The surface we are looking at belongs to a mitochondrial-like thioredoxin (isoform X1) from the cat flea, Ctenocephalides felis. At one side lies a short helix carrying aspartates, a threonine and a leucine. Beside it, loops present a tryptophan and stretches of exposed backbone. A minibinder of 63 residues covered this patch with two helices. Every structure, and every gain, loss or tie that I describe, was estimated by computation and not measured.

Target sequence: MNKMYSSVKKSISFNGFSLFFRQLTTSSKTYGKFRIQSLQDFDAHVRNSKVPVIVDFFATWCNPCKAMTPRLESIIAENEGKVDLAIVDVDENTDLALDYQVGTVPVLLAIKNGKVEHRLVGLQDTESIRKFVGNILHEPSDESKEIILEEESKPLSNAT

Starting binder: DNNEELEREIREEFEELAGKYYYKIYDSLLRRGYSEEEADKIAMEIMEKYFKQFRADKKKENQ

Modelled complex:
Amino acid sequence: MNKMYSSVKKSISFNGFSLFFRQLTTSSKTYGKFRIQSLQDFDAHVRNSKVPVIVDFFATWCNPCKAMTPRLESIIAENEGKVDLAIVDVDENTDLALDYQVGTVPVLLAIKNGKVEHRLVGLQDTESIRKFVGNILHEPSDESKEIILEEESKPLSNAT
Amino acid sequence: DNNEELEREIREEFEELAGKYYYKIYDSLLRRGYSEEEADKIAMEIMEKYFKQFRADKKKENQ
């Protein structure tokens, strides 16, 4: 998969749009940035993703959306493969927008293990976006596996 | 006066850019089993929210 905004529309395949070119360029910084063009793309890159995905719902007629995407790209690059970015044009993906109850743009969803964990509505500055992304990477569970990660200076390698 | 012309221009621009989105929403809702009345109501509510946001953005640009 090309890790930039690559298109896979050169030929029609039932299930293969997003499997194009995944092999060649994984030697540098790896982060997934996908423009969703079908439900199949969304399933492959978001619902079945092994890392959390930030989903950016936008429209081409939405000026605040134009400012939001570069901010997201910056944040995703900072996290080097721990989180992916999927961008969804609501005009091209009306069914997805409705499935996720997106009635305005821009909207960010933080999706982990195929489930929406957090939602952020409207134009956001970079710091707000950074906190939003950080929340999905740092699960805010009180009494779970995430508590172990609280001891960041003492990783589990010391403990049992 | 000038406010009224601005409001008309904003509405016309929104209809030009996004007017077809209503029908995409409506058709999708019909495919999901909504009645025509429910699909129209939901699609209109969504389009109204988009218009309010578009209008607010346009007024900021004209300041």
């Amino acid at each position: 998969m090309n890790k930039m905004y690559s298109s896979v529309k050169k030929s029609i395949s039932f299930n293969g749009f997003s499997l194009f070119f995944r092999q060649l360029t994984t030697s540098s910084k790896t982060y997934g940035k996908f423009r969703i063009q079908s439900l199949q793309d969304f399933d492959a890159h978001v619902r079945n993703s092994k890392v959390p995905v930030i989903v950016d719902f936008f429209a081409t007629w939405c000026n605040p959306c134009k400012a939001m995407t570069p901010r997201l790209e910056s944040i995703i690059a900072e996290n080097e493969g721990k989180v992916d970015l999927a961008i969804v044009d609501v005009d091209e993906n009306t069914d997805l927008a409705l499935d996720y109850q997106v009635g305005t743009v821009p909207v960010l969803l933080a999706i982990k293990n195929g489930k929406v964990e957090h939602r952020l509505v409207g134009l956001q500055d970079t710091e707000s976006i950074r906190k939003f992304v950080g929340n999905i990477l740092h699960e805010p569970s009180d009494e779970s596996k995430e508590i172990i990660l609280e001891e960041e200076s003492k990783p589990l390698s010391n403990a049992t | 006066d000038n406010n009224e012309e601005l409001e008309r221009e904003i509405r016309e621009e929104f209809e030009e850019l996004a007017g077809k989105y209503y029908y995409k929403i409506y058709d999708s809702l019909l495919r999901r089993g909504y009645s025509e009345e429910e699909a129209d109501k939901i699609a209109m509510e969504i389009m109204e929210k988009y218009f309010k946001q578009f209008r607010a953005d346009k007024k900021k640009e004209n300041q």

On the binder's first helix, Leu17 and Ala18 lay against the target's Trp61, and the stretch from Tyr21 to Arg32 followed the target from Val90 to Asp99. The second helix crossed the target's loop from Gly103 to Val105 and reached Asn63 and Pro64. Each variant was made from the best design up to that point, which I'll call the parent sequence.

## Variant 1: positions 14 and 21

The binder was changed by taking phenylalanine 14 to lysine and tyrosine 21 to glutamate. What followed for predicted binding was impairment, with no reliable pose. Phe14 had only grazed the target's Trp61, whereas Tyr21 had rested on its Val90, Asp91 and Thr94. Replacing a ring with a negative charge beside an aspartate may have been costly, though either change could have been responsible.

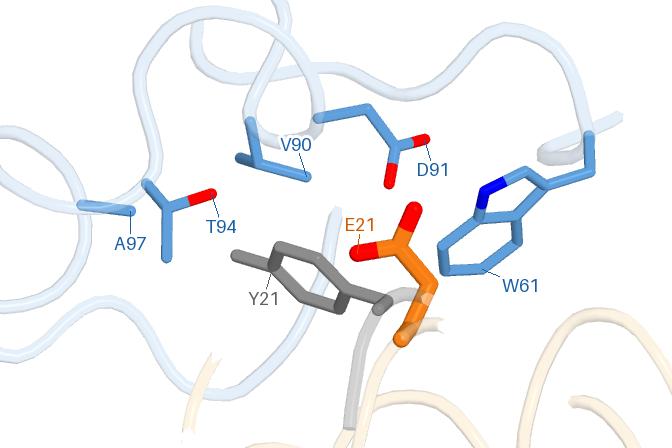
Tyrosine 21 to glutamate, overlaid on the parent's pose, with the old side chain gray, the new one orange, and the target's Trp61, Val90, Asp91 and Thr94 blue. The close-ups each come from a single predicted structure, whose polar contacts are dashed; the description keeps to bonds found in a majority of the models.

## Variant 2: positions 24 and 50

The model suggested that lysine 24 to arginine, with tyrosine 50 to isoleucine, left affinity lower than before. Lys24 had hydrogen-bonded to the backbone of the target's Asp91 and leaned on its Thr94. Tyr50 had spanned the target's Trp61, Gly103, Thr104 and Val105. The variant could not be placed with confidence, so I can't divide the blame.

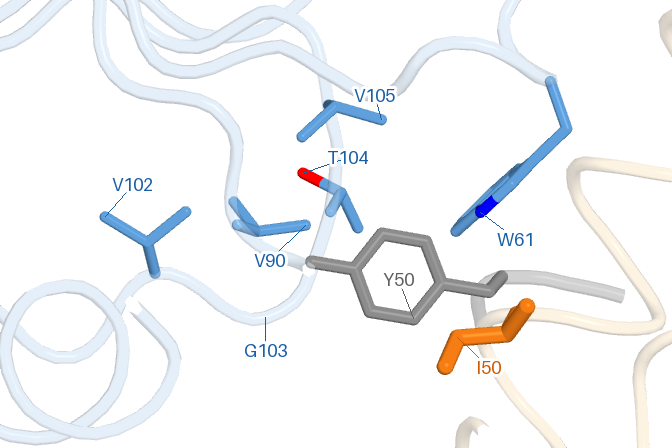
Tyrosine 50 to isoleucine, overlaid near the target's Trp61 and Gly103 to Val105.

## Variant 3: position 32

Applied to the parent sequence, arginine 32 to lysine was binding-neutral in the prediction. Arg32 had formed salt bridges with the target's Asp95 and Asp99, bonded to the Asp95 backbone and touched Leu98. Lysine kept the Asp99 bridge and lay against Asp95 and Leu98, so a long, positive side chain apparently sufficed. The parent sequence stayed.

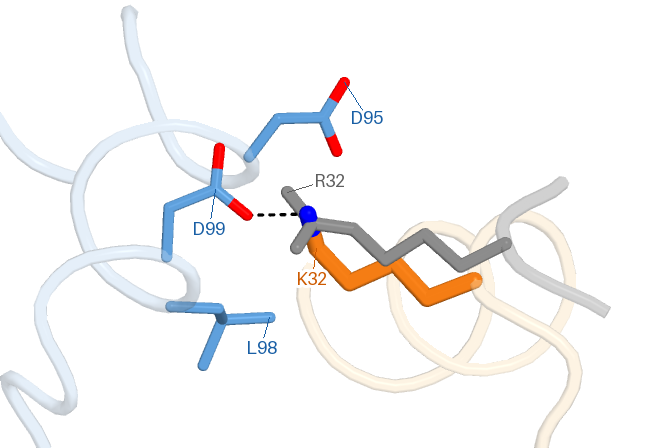
Arginine 32 to lysine, beside the target's Asp95, Leu98 and Asp99.

## Variant 4: positions 21 and 31

For tyrosine 21 to phenylalanine with arginine 31 to lysine, the computed verdict was affinity-neutral. The new ring still covered the target's Val90 and Asp91, trading Thr94 for Trp61. Position 31 lost its salt bridge to the target's Asp95, and the binder's Ile25 slipped off Leu98. Neither that bridge nor the tyrosine hydroxyl seemed essential, but the changes were not kept.

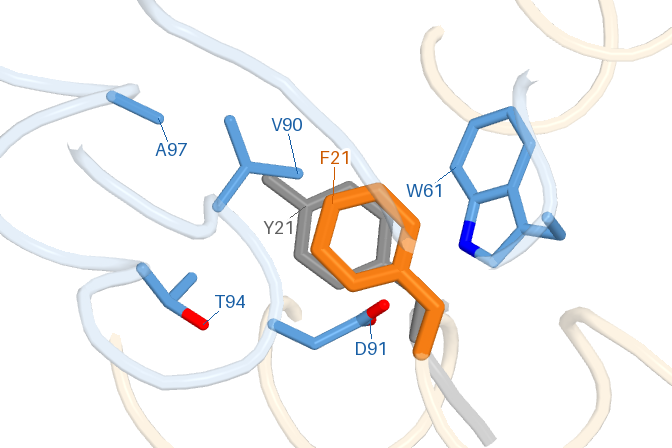
Tyrosine 21 to phenylalanine, among the target's Trp61, Val90, Asp91 and Thr94.

## Variant 5: position 24

Here the binder received lysine 24 to leucine alone, and predicted binding suffered. No dependable pose emerged. Leucine is hydrophobic enough to pack on the target's Thr94, but its side chain cannot hydrogen-bond to the Asp91 backbone. I infer that the lysine's long reach and amino tip mattered.

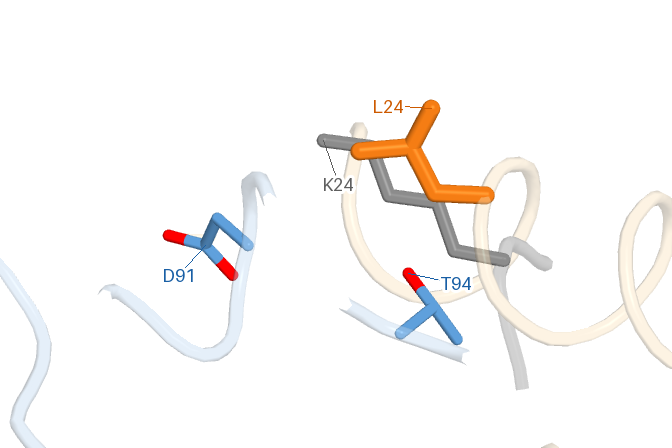
Lysine 24 to leucine, next to the target's Asp91 and Thr94.

## Variant 6: positions 53 and 61

According to the model, glutamine 53 to lysine with glutamate 61 to phenylalanine lowered affinity and left the docking uncertain. The binder's Gln53 had hydrogen-bonded to the backbone of the target's Val105, and its Glu61 to the target's Asn63. Both polar links were disturbed at once, and either might explain the result.

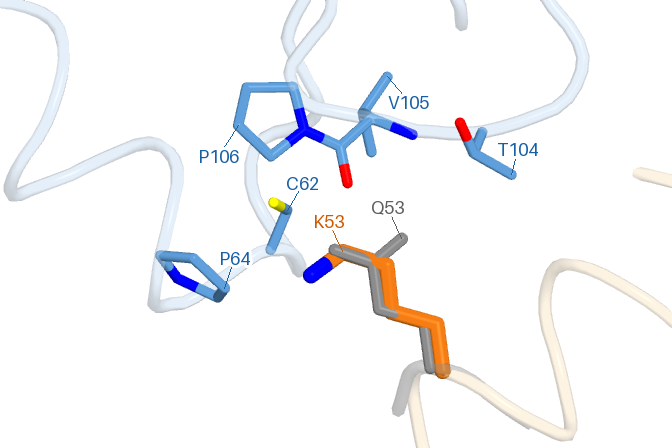
Glutamine 53 to lysine, overlaid near the target's Pro64, Thr104 and Val105.

## Variant 7: positions 24 and 46

Lysine 24 to histidine, together with isoleucine 46 to glutamine, disfavored binding in the calculation, which settled on no convincing pose. Histidine is shorter than lysine and mostly uncharged, so it may have missed the target's Asp91 backbone. Glutamine also brought polarity to where Ile46 had brushed the target's Leu98 and Gly103.

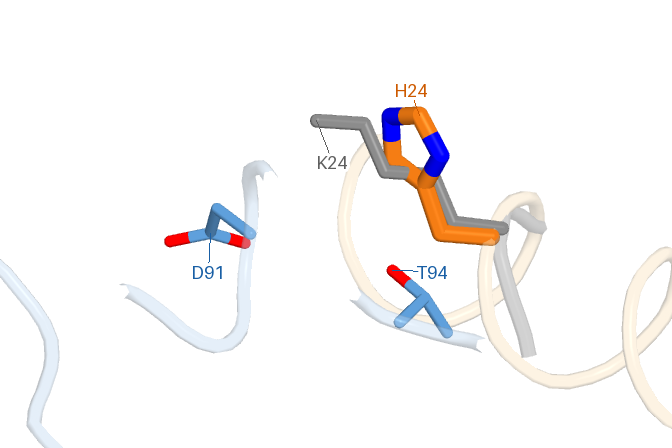
Lysine 24 to histidine, overlaid beside the target's Asp91 and Thr94.

## Variant 8: positions 21 and 46

The pairing of tyrosine 21 to histidine and isoleucine 46 to histidine was predicted to be affinity-reducing. The binder's placement was again unresolved. A smaller, more polar ring might cover the target's Val90 less well than tyrosine or phenylalanine, although the loss of hydrophobic Ile46 could also have contributed.

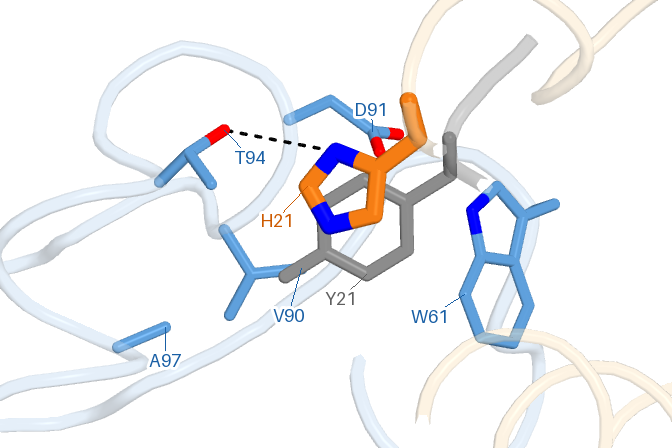
Tyrosine 21 to histidine, facing the target's Val90, Asp91 and Thr94.

## Variant 9: positions 24 and 32

The next changes were lysine 24 to glutamate and arginine 32 to glutamate. What followed was weaker predicted binding, without a trustworthy complex. Both positive side chains had faced acidic territory, around the target's Asp91, Asp95 and Asp99. Reversing their charges plausibly turned attraction into repulsion.

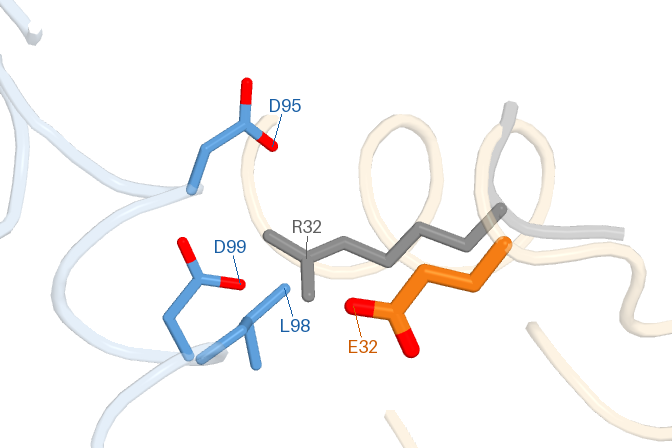
Arginine 32 to glutamate, overlaid near the target's Asp95, Leu98 and Asp99.

## Variant 10: positions 32 and 46

The model put affinity lower after arginine 32 to serine and isoleucine 46 to valine, and offered no firm pose. Serine has neither the charge nor the length to bridge to the target's Asp99, as arginine and lysine had. That seems the likelier cause, though valine also trimmed a side chain near the target's Leu98.

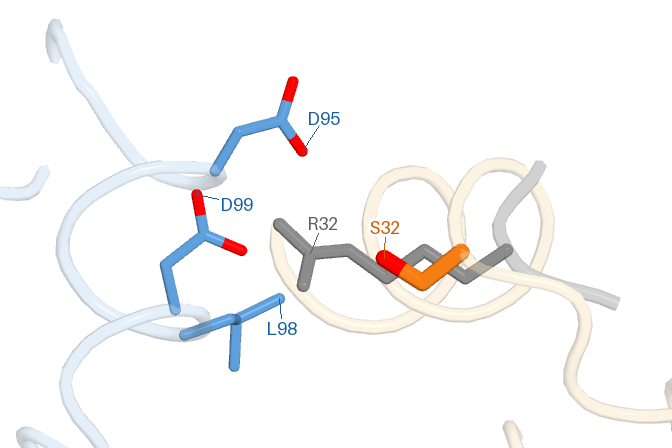
Arginine 32 to serine, overlaid opposite the target's Asp95, Leu98 and Asp99.

## Variant 11: positions 28 and 53

Applied to the parent sequence, serine 28 to valine with glutamine 53 to asparagine favored predicted binding. Ser28 had hydrogen-bonded to the target's Asp95, whereas valine nestled against Thr94, Asp95 and Leu98. Asn53 gave up the bond to the target's Val105 backbone and only skimmed Thr104. The pose shifted, and the binder's Arg32 left Leu98. Hydrophobic packing by valine is a tempting explanation, but it was never tested alone. This variant became the parent sequence.

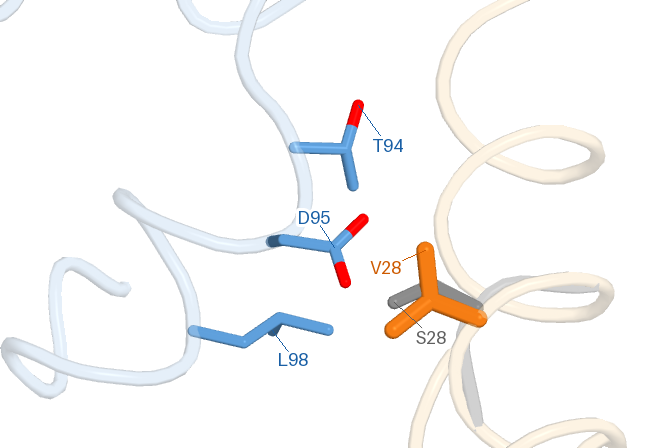
Serine 28 to valine, with the old binder overlaid on the new pose at the target's Thr94, Asp95 and Leu98.

## Variant 12: positions 18 and 26

The computed verdict on alanine 18 to leucine with tyrosine 26 to isoleucine was strongly affinity-reducing, and no credible pose remained. Ala18 had sat against the target's Trp61, where leucine may have been too bulky. Tyr26 had no lasting contact with the target, but could have supported the binder's own fold.

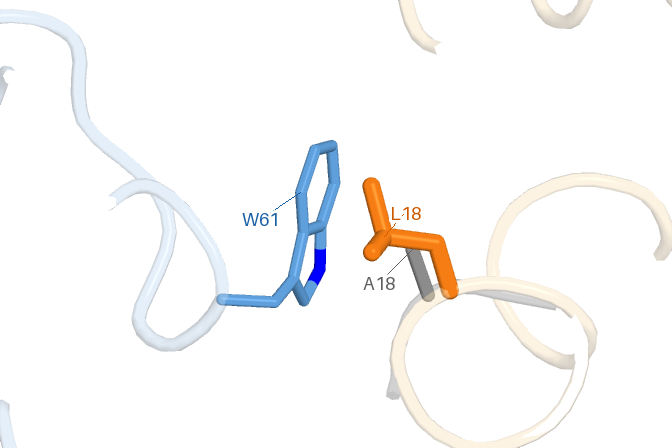
Alanine 18 to leucine, overlaid against the target's Trp61.

## Variant 13: positions 20 and 57

The binder then took lysine 20 to glycine and aspartate 57 to glutamate, and predicted binding was enhanced. Position 20 had no stable contact with the target before or after, and Glu57 rested on the target's Pro64 as aspartate had. The contacts don't explain this gain. Both changes were carried forward.

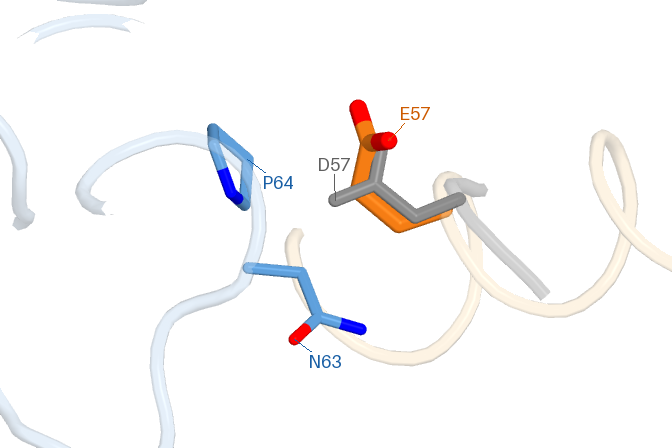
Aspartate 57 to glutamate, near the target's Asn63 and Pro64.

## Variant 14: positions 16 and 44

The model suggested that glutamate 16 to arginine with methionine 44 to arginine left affinity about where it was. Neither position engaged the target in either design, so the added positive charge apparently found no partner. The parent sequence was retained.

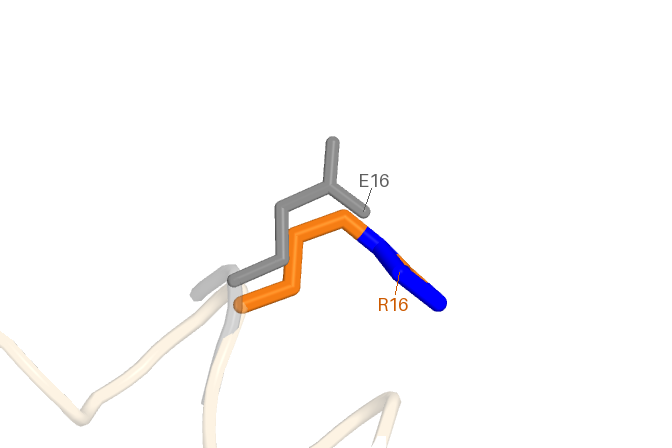
Glutamate 16 to arginine, with no target residue close enough to draw.

## Variant 15: position 21

On its own, tyrosine 21 to leucine sharply disfavored modelled binding, leaving the pose in doubt. By now the binder's Tyr21 lay across the target's Trp61 as well as Val90, Asp91 and Thr94. Since leucine is also hydrophobic, I infer that this spot called for a broad, flat ring.

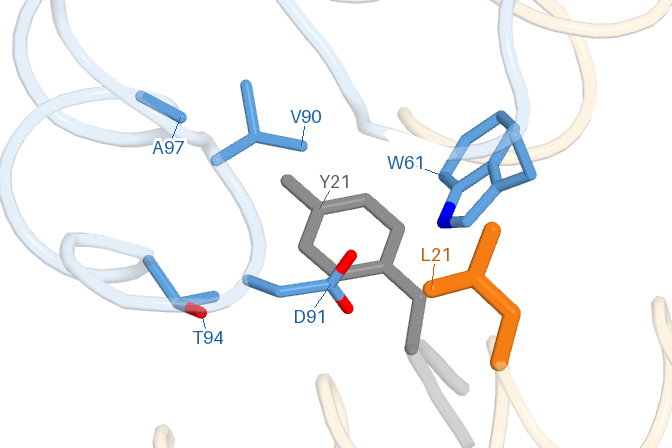
Tyrosine 21 to leucine, overlaid among the target's Trp61, Val90, Asp91 and Thr94.

## Variant 16: position 50

Tyrosine 50 to isoleucine, this time alone, was predicted to be affinity-enhancing. Isoleucine kept the packing on the target's Trp61 and Thr104 while releasing Gly103 and Val105, and the binder's Asn53 gained a hydrogen bond to Thr104. Perhaps the smaller side chain let that loop settle differently. The same change had fared poorly in variant 2, but with arginine at 24 and a different parent sequence. Here it was kept.

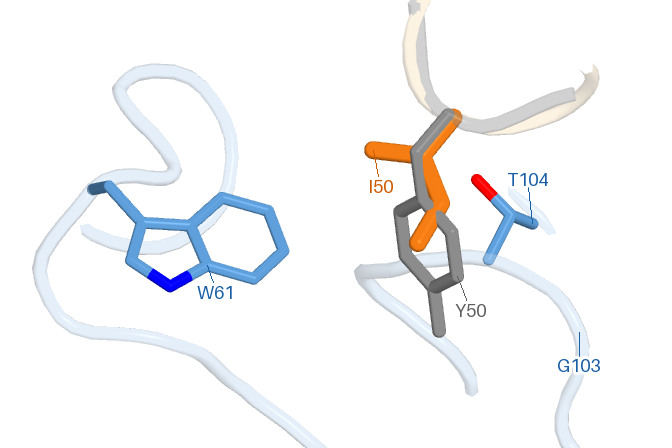
Tyrosine 50 to isoleucine, with the old binder overlaid on the new pose by the target's Trp61, Gly103 and Thr104.

## Variant 17: positions 21 and 62

The binder was changed by tyrosine 21 to leucine and asparagine 62 to histidine. The predicted result was impairment. Leucine reached the target's Trp61, Val90 and Asp91 but not Thr94, while position 62 stayed clear of the target. In the shifted pose, the binder's Lys24 gained a salt bridge to Asp91 and its Leu29 lost Leu98. Again leucine seemed a poor substitute for the ring.

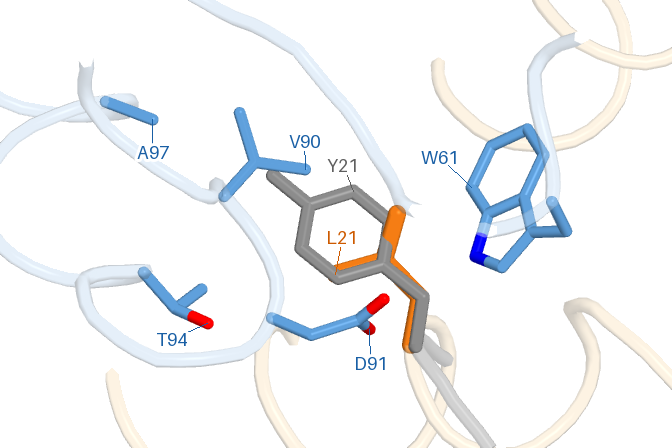
Tyrosine 21 to leucine, beside the target's Trp61, Val90, Asp91 and Thr94.

## The design and its target

The best design was variant 16, which carried Gly20, Val28, Ile50, Asn53 and Glu57. It had a confidently modelled interface and was predicted to bind far better than the starting design.

Final binder: DNNEELEREIREEFEELAGGYYYKIYDVLLRRGYSEEEADKIAMEIMEKIFKNFRAEKKKENQ

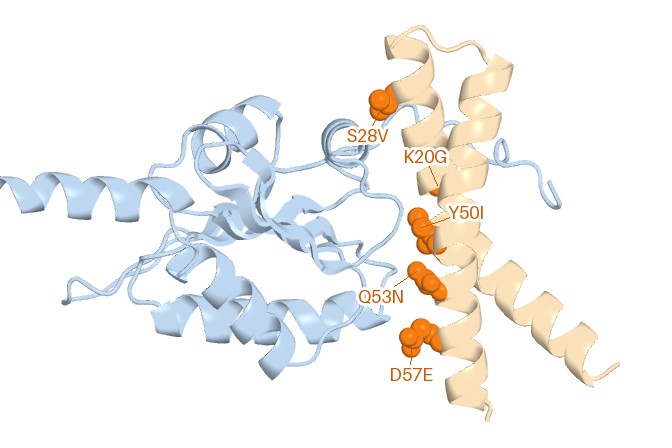
The final complex, with the target pale blue, the binder pale orange, and side chains that differ from the start as orange spheres.

So what did this target want? On the binder's first helix, the predictions favored a tyrosine or phenylalanine ring at 21, over the target's Trp61, Val90 and Asp91. They favored lysine at 24 for the Asp91 backbone, and a long, positive side chain at 32 for Asp95 and Asp99. Between these, the binder's Ile25, Val28 and Leu29 made a hydrophobic cover for the target's Leu98.

On the second helix, the favored arrangement set Ile50 against the target's Trp61 and Thr104, with Asn53 hydrogen-bonding to Thr104, Ile46 on Gly103 and Glu57 on Pro64.

The predictions argued against leucine at binder position 21 or 24. With less certainty, since those changes came in pairs, they also argued against histidine or glutamate at 21, any other replacement tried at 24 or 46, serine at 32, bulk at 18, and negative charges facing the target's aspartates.